Side-chain replacements in an antibody against a Streptomyces DUF2267 protein

We start with an antibody Fv that sits against a mostly helical surface of its target, a DUF2267 domain-containing protein from Streptomyces. Every structure and binding effect here is computed rather than measured.

The target sequence: MTYGTFLSEVRDRGNYPDRGEAVRVSEAVMTLLGARLQPASARHLASQLPERMAGTVTHDGRGATTWSEGEFVERVRQATGAENTGVARRHAEAVCQTICDQVSGGERNKLLSQLPSGYAPLFGHPELH

The starting design: VH: QVQLQESGPGLVKPSETLSLTCTVSGFSDDDDTFHWVRQAPGKGLEWLGVIDDDGEKSYNTPFTSRLTISVDTSKNQFSLKLSSVTAADTAVYYCAREFFGYIDHWGQGTLVTVSS VL: EIVLTQSPDFQSVTPKEKVTITCRASQSSSHALHWYQQKPDQSPKLLIKHVFLLLSGIPSRFSGSGSGTDFTLTINSLEAEDAATYYCQQLKSSRATFGQGTKLEIK

Numbering runs sequentially along each chain and follows no antibody scheme. Heavy-chain Tyr102 and light-chain Lys49 and His50 surround target Glu27. Heavy-chain Asp31, Asp32 and Phe100 meet target Arg52, while light-chain Phe52 and Leu53 rest against target Leu32. Each round is compared with the best design so far, which we call the parent.

Round one changes light-chain phenylalanine 52 to histidine. The phenyl ring, in CDR-L2, lies against target Leu32, Arg75, Gln78 and Ala79. Predicted binding is greatly reduced. The variant cannot be placed reliably on the target, but a smaller, more polar ring probably suits this patch poorly.

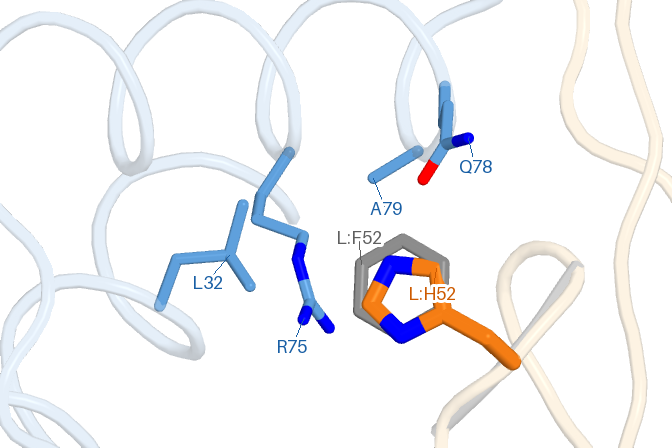
Light-chain phenylalanine 52 (gray) to histidine (orange), laid onto the parent's pose, with target Leu32, Arg75, Gln78 and Ala79 (blue). Throughout, dashed lines are the polar contacts of just the one model drawn; the discussion ignores those that don't recur across predictions.

Round two combines heavy-chain glycine 101 to leucine with light-chain alanine 32 to glycine. The original glycine grazes target Arg24, and the alanine rests on target Ala79. The modelled interaction gets much weaker, with no dependable structure. Leucine may crowd CDR-H3, or losing the alanine methyl may loosen CDR-L1; we cannot separate the two.

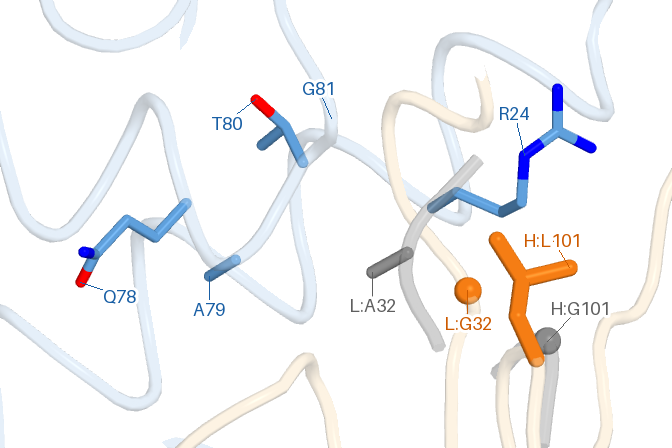
Light-chain alanine 32 to glycine and heavy-chain glycine 101 to leucine, on the parent's pose, with target Arg24 and Ala79.

In round three, light-chain serine 29 goes to isoleucine and light-chain phenylalanine 52 to asparagine. The serine only brushes target Gly81, while the ring covers the patch around target Leu32. Predicted affinity is far lower, and the pose is uncertain. Losing the ring is a plausible cause, though either replacement could contribute.

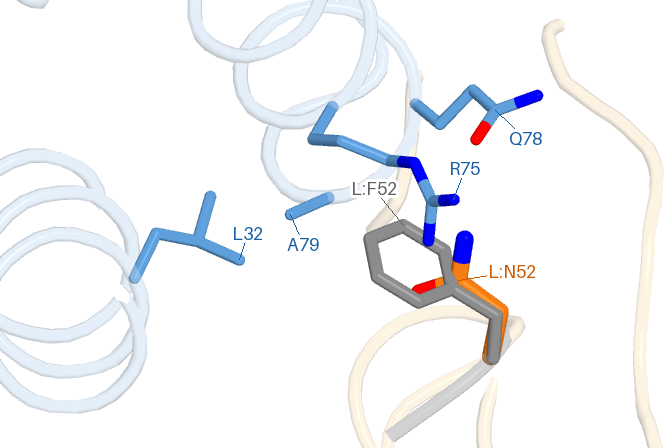
Light-chain phenylalanine 52 to asparagine, on the parent's pose, with target Leu32, Arg75, Gln78 and Ala79.

Round four takes light-chain lysine 49 to asparagine. This framework lysine forms a salt bridge with target Glu27. The replacement is computed to be strongly unfavorable. No trustworthy pose emerges, but a short, neutral amide presumably cannot stand in for the lysine's charge and reach.

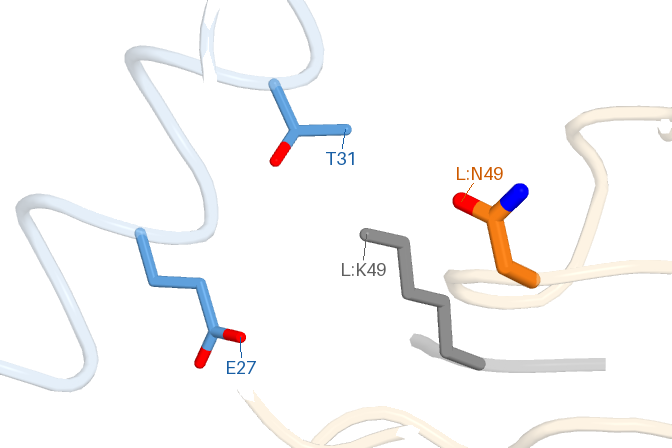
Light-chain lysine 49 to asparagine, with target Glu27 and Thr31.

Next door, round five changes light-chain histidine 50 to valine. The histidine hydrogen-bonds to target Glu27 and the backbone of target Ala79, and nestles against target Ala28 and Ala79. This variant is predicted to bind far more weakly. Its placement is unresolved, but valine's side chain can make neither hydrogen bond, which likely matters.

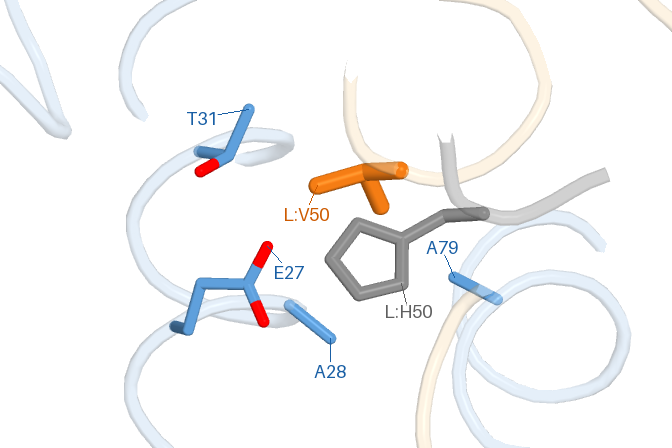
Light-chain histidine 50 to valine, with target Glu27, Ala28, Thr31 and Ala79.

Round six tries light-chain leucine 54 to phenylalanine, at a position that just reaches target Arg62. Predicted binding is reduced. With so little original contact and no reliable new pose, the contacts do not explain why.

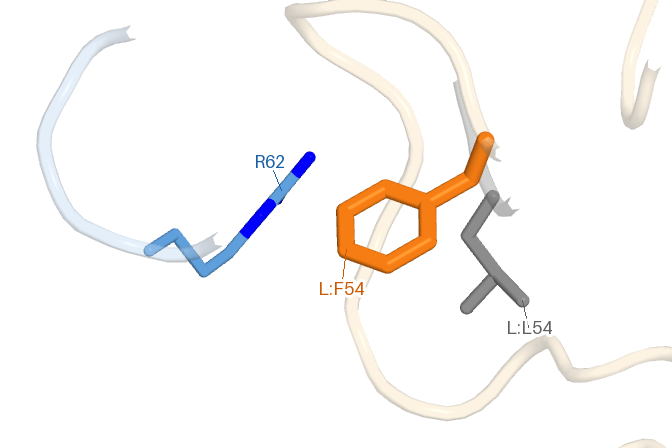
Light-chain leucine 54 to phenylalanine, with target Arg62.

Round seven makes light-chain phenylalanine 52 to asparagine on its own, again over target Leu32, Arg75, Gln78 and Ala79. Predicted affinity is lower, so the starting design remains the parent. The pose is uncertain, but both polar replacements here point to a preference for a large nonpolar ring. The drop is smaller than in round three, suggesting that the isoleucine added a cost there.

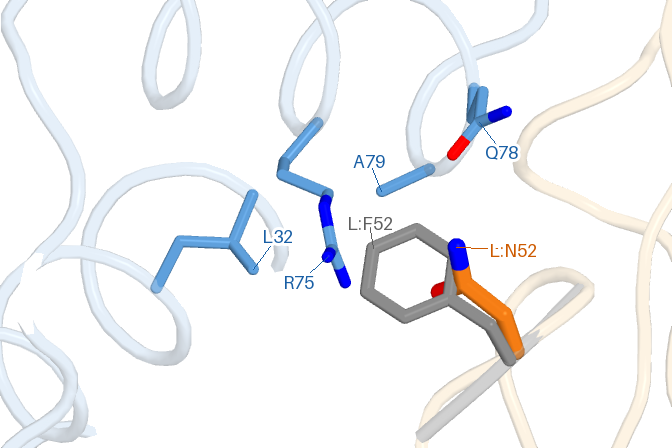
Light-chain phenylalanine 52 to asparagine alone, on the parent's pose, with target Leu32, Arg75, Gln78 and Ala79.

Round eight changes light-chain alanine 32 to serine, where the methyl group meets target Ala79. Predicted binding is improved, and this variant becomes the parent. The serine hydrogen-bonds to the backbone of target Ala79, and heavy-chain Phe100 gains contact with target Thr56. A hydroxyl likely helps by satisfying an exposed backbone group while adding little bulk.

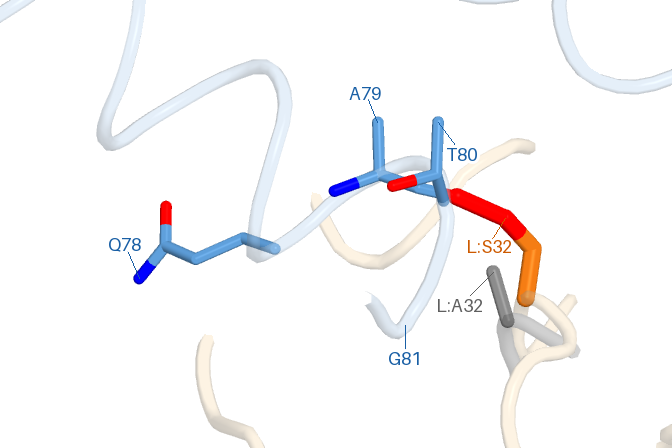
Light-chain alanine 32 to serine, with target Gln78, Ala79, Thr80 and Gly81.

Round nine pairs heavy-chain phenylalanine 27 to tyrosine with light-chain histidine 50 to glutamate. The phenylalanine has no consistent target contact, while the histidine bridges target Glu27 and Ala79. The modelled interaction gets far weaker, without a credible pose. Repulsion between the new carboxylate and target Glu27 is a likely reason, although the tyrosine's share is unknown.

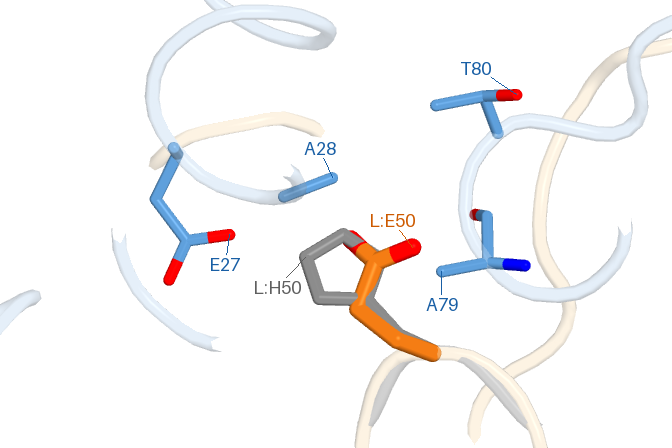
Light-chain histidine 50 to glutamate, on the parent's pose, with target Glu27, Ala28, Ala79 and Thr80.

In round ten we have light-chain serine 30 to arginine. The serine skims target Thr80 and Gly81. Predicted binding is essentially unchanged, and the parent stays. Arginine touches the same residues just as lightly, which may explain the tolerance. Elsewhere, heavy-chain Phe100 loses its packing against target Thr56, as does light-chain His31 against target Arg24.

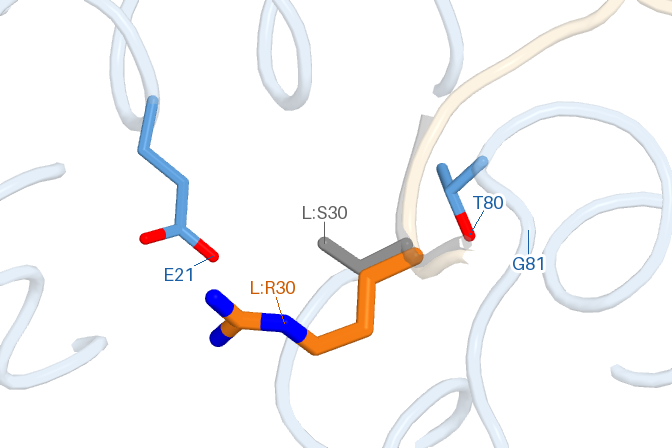
Light-chain serine 30 to arginine, with target Glu21, Thr80 and Gly81.

Round eleven changes light-chain lysine 49, the salt-bridge partner of target Glu27, to threonine. Predicted affinity is much lower, and the variant has no clear placement. As with asparagine, a short neutral side chain appears unable to make up for the charge pair.

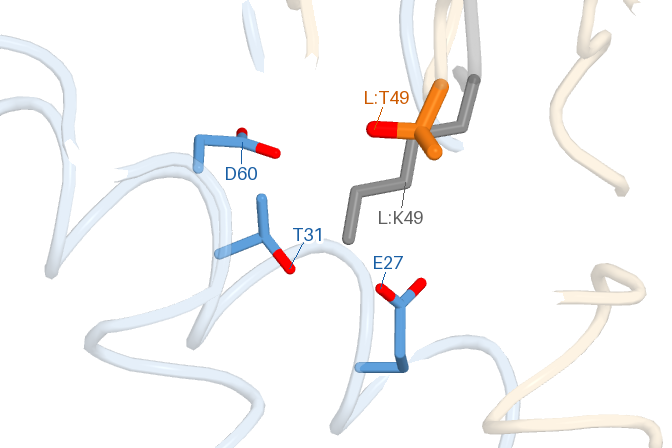
Light-chain lysine 49 to threonine, with target Glu27, Thr31 and Asp60.

Round twelve takes heavy-chain phenylalanine 100 to tyrosine. This CDR-H3 ring sits among target Tyr3, Val23, Glu27, Arg52, Met53 and Thr56. The change is computed to be highly unfavorable. Lacking a reliable structure, we can only infer that this pocket has no room, or no partner, for the added hydroxyl.

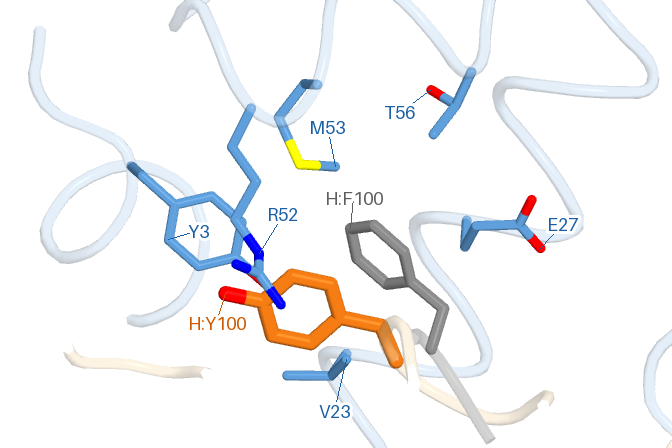
Heavy-chain phenylalanine 100 to tyrosine, on the parent's pose, with target Tyr3, Val23, Glu27, Arg52, Met53 and Thr56.

Round thirteen changes heavy-chain glutamate 98 to aspartate, at a CDR-H3 position with no lasting target contact. The variant is predicted to bind more tightly and becomes the parent. Aspartate makes no steady contact either, but light-chain Lys49 now packs against target Glu27, and heavy-chain Phe100 loses contact with target Tyr3. The shorter side chain may adjust the loop, though the contacts give no clear explanation.

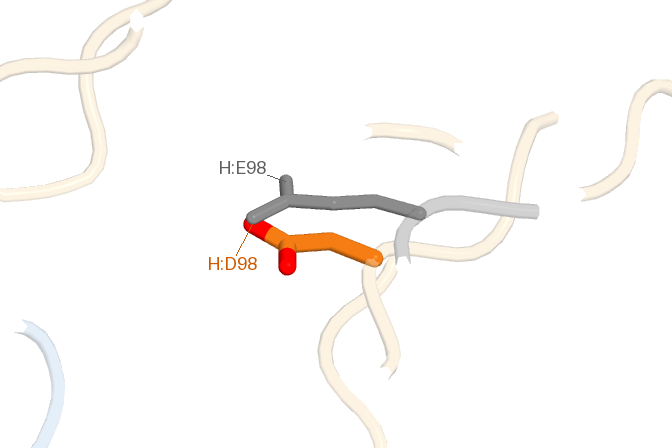
Heavy-chain glutamate 98 to aspartate, with no target residue near enough to draw.

Round fourteen combines light-chain histidine 31 to serine with light-chain leucine 53 to phenylalanine. The histidine hydrogen-bonds to target Arg24, and the leucine lies on target Thr31 and Leu32. The modelled interaction gets stronger, and both replacements are kept. The serine only grazes target Arg24, Thr80 and Gly81, while the new ring covers target Thr31 and Ala35. Light-chain Phe52 gains target Trp67, heavy-chain Phe100 trades target Thr56 for Arg52, and light-chain Lys49 loses its packing against target Glu27. The broader ring may fit the helix better, but neither replacement is tested alone.

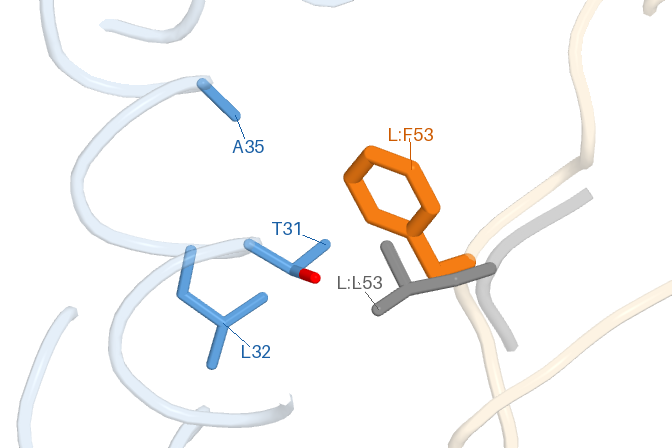
Light-chain leucine 53 to phenylalanine, with target Thr31, Leu32 and Ala35.

The best design in the series: VH: QVQLQESGPGLVKPSETLSLTCTVSGFSDDDDTFHWVRQAPGKGLEWLGVIDDDGEKSYNTPFTSRLTISVDTSKNQFSLKLSSVTAADTAVYYCARDFFGYIDHWGQGTLVTVSS VL: EIVLTQSPDFQSVTPKEKVTITCRASQSSSSSLHWYQQKPDQSPKLLIKHVFFLLSGIPSRFSGSGSGTDFTLTINSLEAEDAATYYCQQLKSSRATFGQGTKLEIK

It carries heavy-chain Asp98 and light-chain Ser31, Ser32 and Phe53. Its predicted affinity is far higher than the starting design's, and its interface is modelled with confidence.

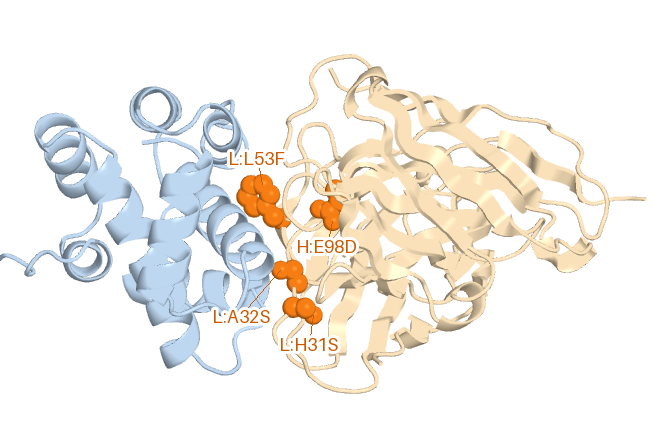
The whole final complex, with the target pale blue, the binder pale orange and side chains that differ from the start as orange spheres.

So what does this target want? The predictions favor positive charge and hydrogen-bond donors around target Glu27, supplied by light-chain Lys49 and His50 and heavy-chain Tyr102. They favor phenylalanine at heavy-chain 100 and light-chain 52, a small hydroxyl at light-chain 32, and aspartate at heavy-chain 98. Light-chain Ser31 and Phe53 are favored as a pair. In the final model, heavy-chain Asp29, Asp31 and Asp32 also meet target Arg19 or Arg52 with salt bridges, though no round tests them. The things to avoid, by these predictions, are short neutral residues at light-chain 49, valine or probably an acid at light-chain 50, polar residues at light-chain 52, phenylalanine at light-chain 54, and a hydroxyl on the ring of heavy-chain Phe100.